Q: How does a binder grip a patch where aromatic and aliphatic side chains, which favor burial, lie among charges and backbone groups that need polar partners? My target is a STAS domain-containing protein from Streptomyces, and my binder is a nanobody.

Target: MEWEFGITVRRYGPAVHVTLAGELDLDSRSALDDLHAACGEGIDVLLCDMCHLTFMDVTGLHRLIDLARSADERGITFFAYN

Starting nanobody: QVKLEESGGGLVQAGRSLRLSCAASEHAFNADVMGWFRQAPGKERESVAVIFTSVGVMSYADSVKGRFTISRDNAKKTLYLQMNSLKPEDTAVYYCAADSGYYGSPPSWGQGTQVTVSS

In silico complex, binder last:
């Protein structure tokens, strides 16, 4: 789990930078639930860096889309890249 | 080797401007995130302005929006902070930082440059 999927979250004032590593699938999807909670009040930009993501299935993709939709509903600009 | 060196600090009157420079090694300059942070006496270090280099997104602390501008010079591998309309509350040690987060390593920090704004 630790080397199969990992999340690093760093906050830069109103911006949150998230680095995803490993495999984002059914087994690891709950890690993104913690990210939803960590992106609370005072955030206006969420940047999701996928450079170290080695695999993502449709379940993982749906979780990312849910995260983006949730951010949009709260007025948070969402970027997913790499 | 990752190196960051700040310059341009000093004593200035409120309402005036100052530009900070951060000379960076090639590795530091190619980091995913570069930015300026500050720490006033007795307070925790806080983010001032950051740039997310691959997407070109810039983020500023609410207290400096509209007054401070972060920028980069690729030829000189230098990060800048233009600080306009300075206030006594901006008094702090300013640090340059580079974070190449996709390798999982901690951010690199400069040694800091003092900015003092007199009223």
């Amino acid at each position: 789990m630790e080397w199969e999927f990992g999340i690093t979250v760093r906050r830069y004032g109103p911006a949150v930078h998230v680095t995803l590593a490993g495999e984002l699938d059914l087994d690891s999807r709950s890690a993104l639930d913690d990210l939803h909670a960590a992106c609370g009040e005072g955030i206006d930009v969420l940047l999701c860096d996928m450079c170290h993501l080695t695999f993502m299935d449709v379940t993982g993709l749906h979780r990312l889309i849910d995260l983006a939709r949730s951010a949009d509903e709260r007025g948070i600009t969402f970027f997913a890249y790499n | 080797q990752v190196k960051l060196e700040e310059s341009g600090g000093g004593l200035v009157q409120a309402g005036r401007s100052l530009r900070l420079s951060c000379a960076a090694s090639e590795h530091a300059f190619n980091a995913d995130v570069m930015g300026w942070f500050r720490q006033a006496p007795g307070k925790e270090r806080e983010s001032v302005a950051v740039i997310f280099t691959s997407v070109g997104v810039m983020s500023y602390a609410d207290s400096v929006k509209g007054r401070f501008t972060i920028s980069r010079d690729n030829a000189k591998k230098t990060l800048y902070l233009q600080m306009n309309s300075l206030k006594p509350e901006d008094t702090a040690v300013y640090y340059c930082a580079a974070d190449s987060g996709y390798y999982g390593s901690p951010p690199s920090w400069g040694q800091g440059t003092q900015v003092t704004v007199s009223s």

A: It has to cover the oily surface while replacing the hydrogen bonds that water supplies. Every structure and outcome here is computed, with no experiment behind it. Numbering runs sequentially along each chain, rather than by an antibody scheme.

Q: Does Val57Pro, in the binder's CDR2 loop, leave binding intact?

A: No, it is predicted to impair binding. Val57 rests against the target's Leu47 and Phe79, and the variant has no reliable pose. Proline is also nonpolar, but it restricts the backbone and removes an amide hydrogen, which may distort this segment.

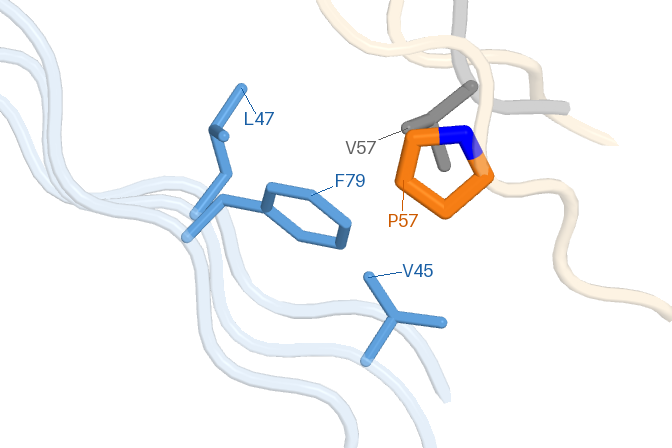
Val57Pro near target Val45, Leu47 and Phe79, with the old side chain gray, the new one orange and target residues blue. In every panel, a dashed line is a polar contact in that particular model; the description keeps to bonds found in a majority of the models.

Q: Would ordering Val50Ile/Tyr103Glu give me a better binder than the start?

A: No, a worse one is expected. Val50 in CDR2 touches the target's Tyr12, while Tyr103 in CDR3 grazes its His52. The variant cannot be placed with confidence, so contacts do not reveal whether extra bulk or new charge is responsible.

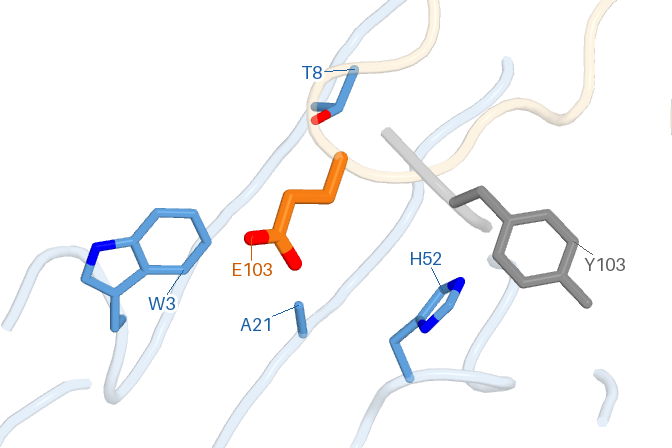
Tyr103Glu, with the variant laid onto the earlier pose, near target Trp3, Thr8, Ala21 and His52.

Q: Weaker or stronger with Asp32Asn/Val50Asn/Val57Pro/Pro106Trp?

A: Weaker in the prediction, with no convincing pose. Asn32 in CDR1 removes a negative charge near the target's Asp49, but Asn50 makes a contact with its Tyr12 polar, and Trp106 adds bulk where CDR3 skims its Arg10. Pro57, already harmful alone, could explain the loss.

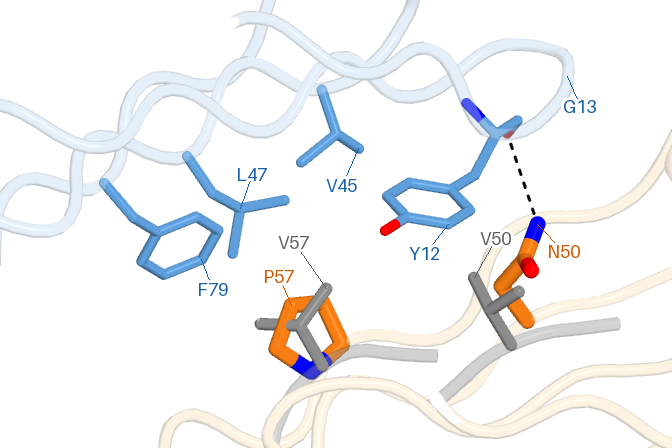
Val57Pro and Val50Asn with target Tyr12, Gly13, Val45, Leu47 and Phe79.

Q: Can I order Asp99Glu without worrying about losing binding?

A: Yes, predicted binding improves. Asp99 in CDR3 forms a salt bridge with the target's Arg10 and a hydrogen bond to its Tyr12. Glutamate keeps both and also lies against those residues, probably thanks to its extra methylene. This becomes the best design so far.

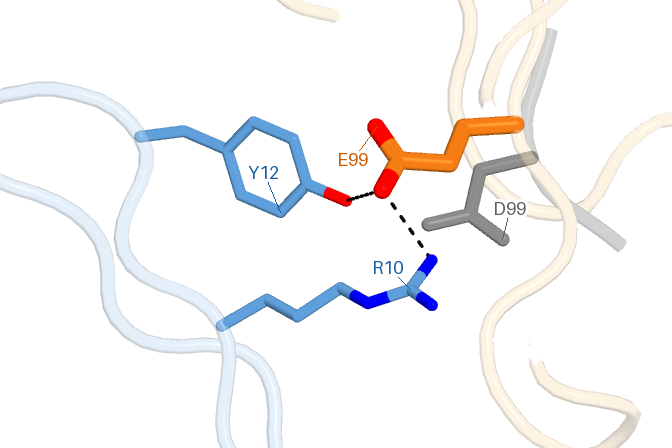
Asp99Glu with target Arg10 and Tyr12.

Q: On top of that, is Tyr103His/Ser105Val enhancing, neutral or detrimental?

A: Neutral for predicted affinity. In CDR3, Tyr103 has no lasting partner, whereas histidine reaches the target's Trp3. Position 105 only brushes target Arg10 either way. The new contact apparently adds little, and neither replacement is kept.

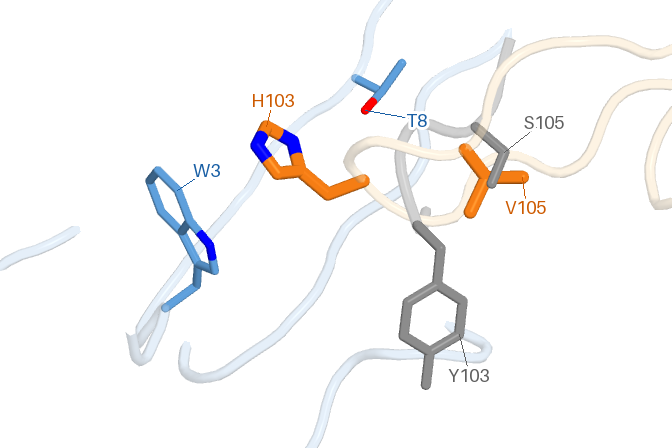
Tyr103His/Ser105Val, with the old binder laid onto the new pose, near target Trp3 and Thr8.

Q: Gain, loss or no change from Ser59Ala/Tyr102Phe/Tyr103His/Pro106Phe?

A: A large predicted gain, with a shifted pose. Where Ser59 in CDR2 makes only glancing contact, alanine nestles among the target's Pro14, Ala15, Asp44 and Val45. Binder residue 102 leaves target Thr19, Ala21 and His52 for Tyr12 and His17, and makes a backbone hydrogen bond to Arg10. Previously unengaged, binder positions 103 and 106 now meet Tyr12, through a backbone hydrogen bond and ring packing respectively.

The binder's Gly104 and Tyr60 add backbone hydrogen bonds to target Tyr12 and Asp44, respectively. Its framework residues Phe37 and Ser47 release Tyr12, and its Asp32 escapes the like charge of target Asp49. No single replacement can take the credit, and all four carry forward.

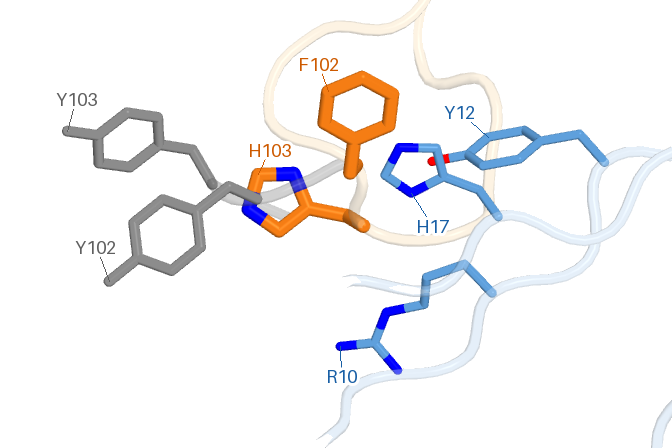
Tyr102Phe and Tyr103His, with the old binder laid onto the new pose, beside target Arg10, Tyr12 and His17.

Q: Does binding survive Val33Lys/Val57Thr/Phe102Trp/Ser105Val intact?

A: No, modelled binding falls sharply. Lys33 in CDR1 still meets the target's Tyr12, but brings charge to a nonpolar contact, and Thr57 trades target Phe79 for Val45. Trp102 and Val105 keep their predecessors' contacts. Elsewhere, binder Phe52 loses target His17, and binder Glu99 stops pressing against Tyr12. The blame cannot be divided.

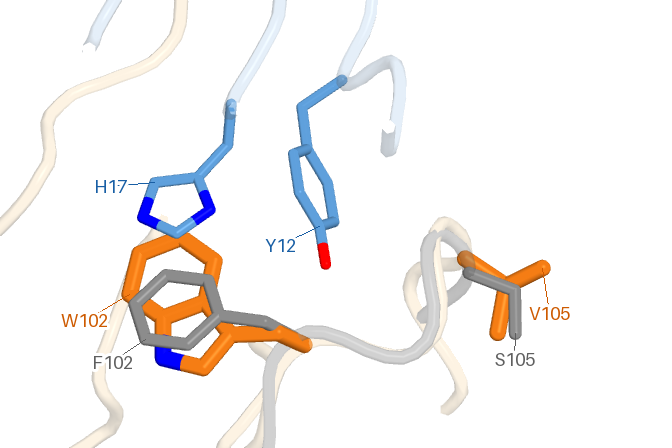
Phe102Trp and Ser105Val with target Tyr12 and His17.

Q: Would Gly104Ile give me a better binder than I have now?

A: No, a worse one is predicted. The backbone hydrogen bond from this CDR3 position to the target's Tyr12 disappears, as does the hydrogen bond from binder Glu99. Isoleucine merely skims target Arg10. The loop may need glycine's small size or flexibility.

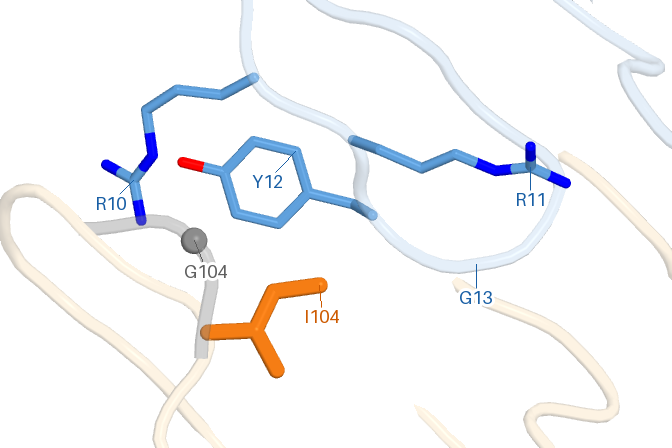
Gly104Ile, with the old binder laid onto the new pose, near target Arg10, Arg11, Tyr12 and Gly13.

Q: Is the binder weaker or stronger with Met58Leu/Phe102Met/Gly104Arg/Ser105Asp?

A: Much weaker, as modelled. The pose shifts, and Met102 lies against the target's Gly6, Thr19 and Ala21 instead of Tyr12 and His17. Arg104 loses glycine's backbone bond, Leu58 and Asp105 lose faint contacts, and binder Ala59 leaves target Pro14, Ala15 and Asp44. Both CDR2 and CDR3 suffer, though no one cause is isolated.

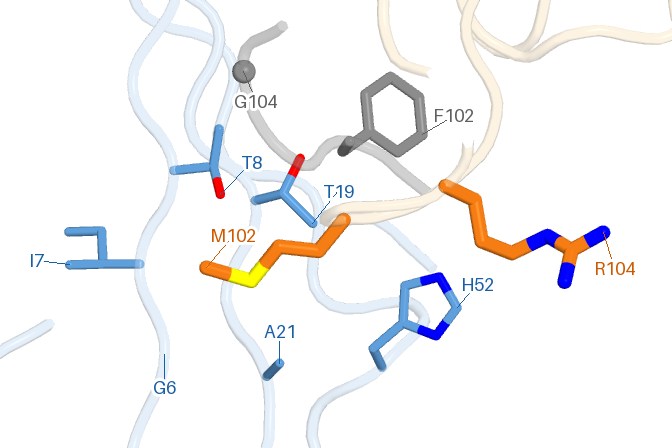
Phe102Met and Gly104Arg, with the old binder laid onto the new pose, near target Gly6, Thr19, Ala21 and His52.

Q: Can I safely order Gly104Asp?

A: No, binding is expected to drop steeply. Glycine's backbone bond to the target's Tyr12 gives way to a complex with no dependable pose. Since oily and acidic replacements both hurt, this position probably has trouble accepting a side chain.

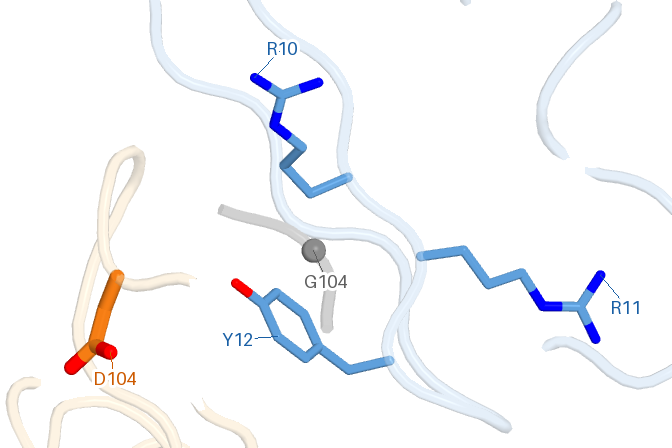
Gly104Asp, with the variant laid onto the earlier pose, near target Arg10, Arg11 and Tyr12.

Q: How would you classify Phe52Thr: enhancing, neutral or detrimental?

A: Strongly detrimental to predicted affinity. Phe52 in CDR2 spans the target's Tyr12, Ala15, His17 and Leu47, and with threonine no credible arrangement emerges. A short, polar side chain presumably cannot cover that surface.

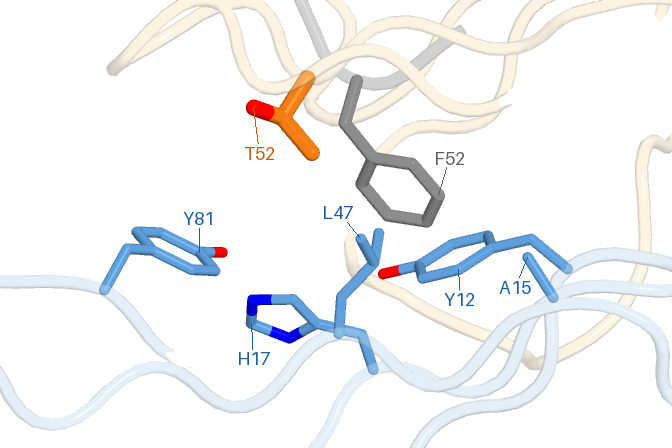
Phe52Thr with target Tyr12, Ala15, His17, Leu47 and Tyr81.

Q: Is Val55Ala/Ser105Pro a gain, a loss or no change?

A: A predicted loss. Val55 in CDR2 touches the target's Phe79 and Tyr81, while alanine reaches only Tyr81. Pro105 gives up a faint contact with target Tyr12, although binder Ser47 picks up target Gly13. Reduced nonpolar coverage or a stiffer CDR3 could be responsible.

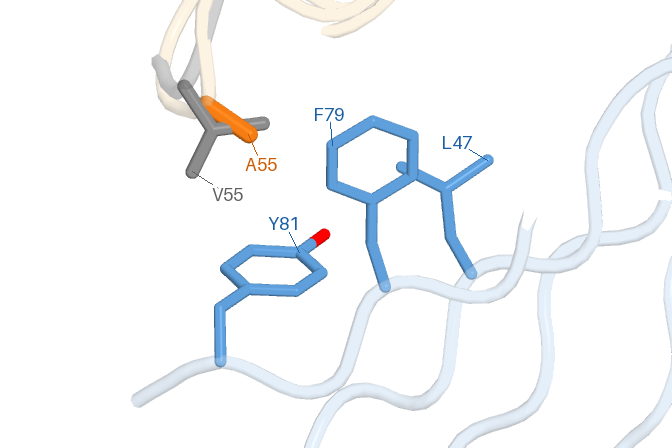
Val55Ala with target Leu47, Phe79 and Tyr81.

Q: Does Val57Tyr/Phe102Met leave binding intact?

A: No, it severely impairs computed binding. Tyr57 keeps the target's Leu47 and Phe79 and adds Val45, but the pose shifts. Met102 abandons target Arg10, Tyr12 and His17 for the region around Thr8, Thr19 and His52. Binder Ala59 loses most of its partners, and binder Asp32 again approaches target Asp49. Both Met102 variants shift similarly, suggesting that a ring here helps hold the pose, though neither tests methionine alone.

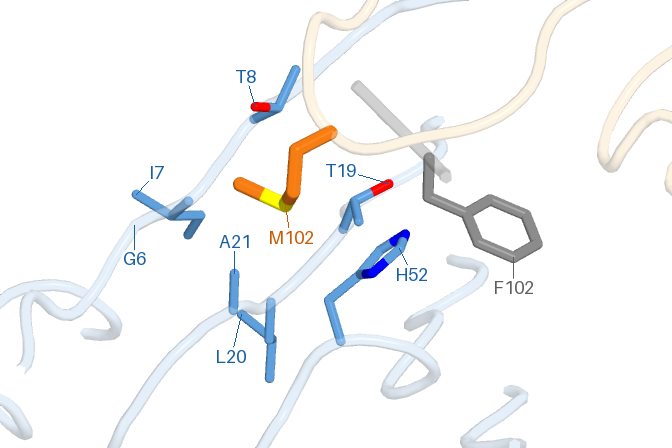
Phe102Met, with the old binder laid onto the new pose, near target Ile7, Thr8, Thr19, Ala21 and His52.

Q: Would ordering Phe102Tyr/His103Tyr get me a better binder?

A: No, an equivalent one is predicted, so the best design so far stands. Tyr102 keeps the packing with target Tyr12 and His17, and the backbone bonds to target Arg10 and Tyr12 persist. Since this restores both original tyrosines, the earlier large gain probably owes more to Ser59Ala, Pro106Phe or both.

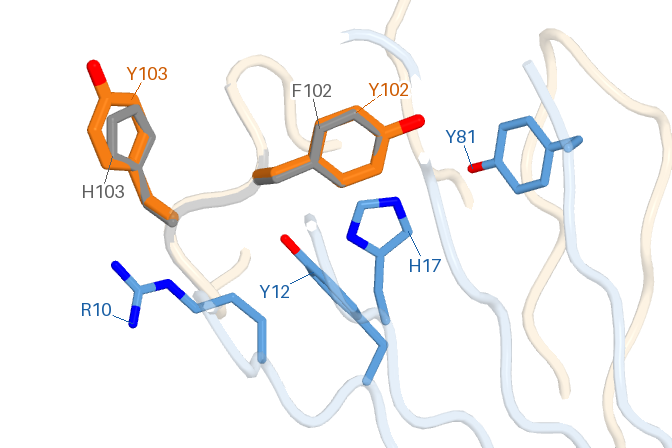
Phe102Tyr/His103Tyr with target Arg10, Tyr12, His17 and Tyr81.

Q: Weaker or stronger with Phe52Trp?

A: Far weaker, by prediction. Tryptophan touches the same target residues as phenylalanine, but binder Phe102 loses its backbone bond to target Arg10. The larger ring may nudge CDR3 aside, although the contacts hardly explain so large a drop.

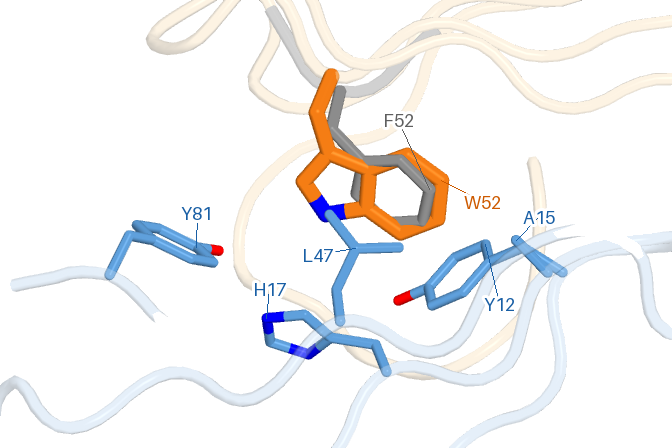
Phe52Trp with target Tyr12, Ala15, His17, Leu47 and Tyr81.

Q: Can I order Met58Ala/Pro107Ala without risking binding?

A: Yes, binding is expected to improve, and both replacements are kept. The contacts do not explain why. Position 58 in CDR2 grazes the target's Asp44 and Val45 before and after, and position 107 in CDR3 has no stable partner in either design.

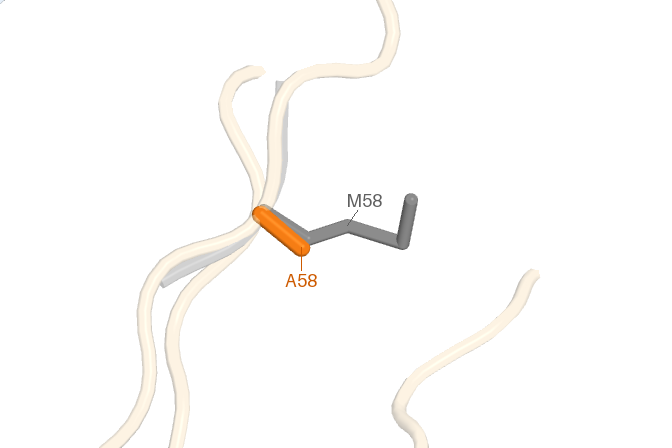
Met58Ala, with no target residue close enough to be drawn.

Q: Enhancing, neutral or detrimental: Ala58Thr/Ala59Ser/Ser100Arg/His103Tyr?

A: Detrimental to modelled affinity. Ser59 hydrogen-bonds to the target's Asp44 and Pro14 backbone, but retains alanine's packing only with Val45. Tyr103 keeps the backbone bond to target Tyr12 and loses one that His103 now makes to Arg10. Thr58 stays marginal, Arg100 in CDR3 finds no partner, and binder Val50 loses target Pro14. The new hydrogen bonds may not repay the lost packing, but no replacement is isolated.

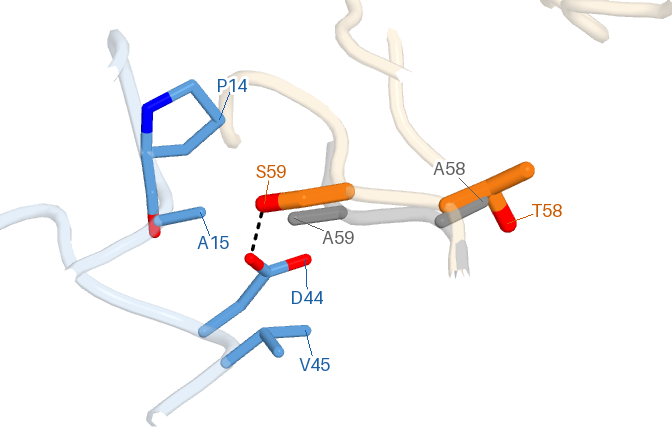
Ala59Ser and Ala58Thr with target Pro14, Ala15, Asp44 and Val45.

Q: Which design is best overall?

A: The one carrying Met58Ala/Ser59Ala/Asp99Glu/Tyr102Phe/Tyr103His/Pro106Phe/Pro107Ala. It has a confidently modelled interface and is predicted to bind far better than the start.

Final sequence: QVKLEESGGGLVQAGRSLRLSCAASEHAFNADVMGWFRQAPGKERESVAVIFTSVGVAAYADSVKGRFTISRDNAKKTLYLQMNSLKPEDTAVYYCAAESGFHGSFASWGQGTQVTVSS

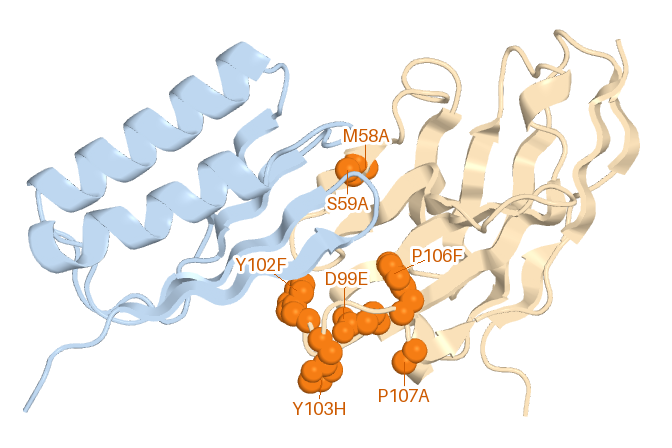
The whole final complex, with the target pale blue, the binder pale orange and side chains that differ from the start as orange spheres.

Q: What does this target want from a binder?

A: The predictions favor surrounding the target's Tyr12 with the binder's Val33, Phe52, Glu99, Phe102 and Phe106, while the backbone of residues 102 to 104 hydrogen-bonds to target Arg10 and Tyr12. They prefer phenylalanine at binder position 52, glutamate over aspartate at 99 and glycine at 104. Phenylalanine or tyrosine serves at 102.

Alongside, they favor binder Val55 and Val57 over the nonpolar patch of target Leu47, Phe79 and Tyr81, and a small Ala59 against target Pro14, Ala15 and Val45. The binder's framework holds target Asp44 through a Lys65 salt bridge and a Tyr60 backbone bond.

They argue against proline at 57, a smaller or larger residue at 52 and a side chain at 104. Methionine at 102, trimming Val55 and adding polarity at 33, 50, 57 or 59 also look unfavorable, though that evidence comes only from combined replacements.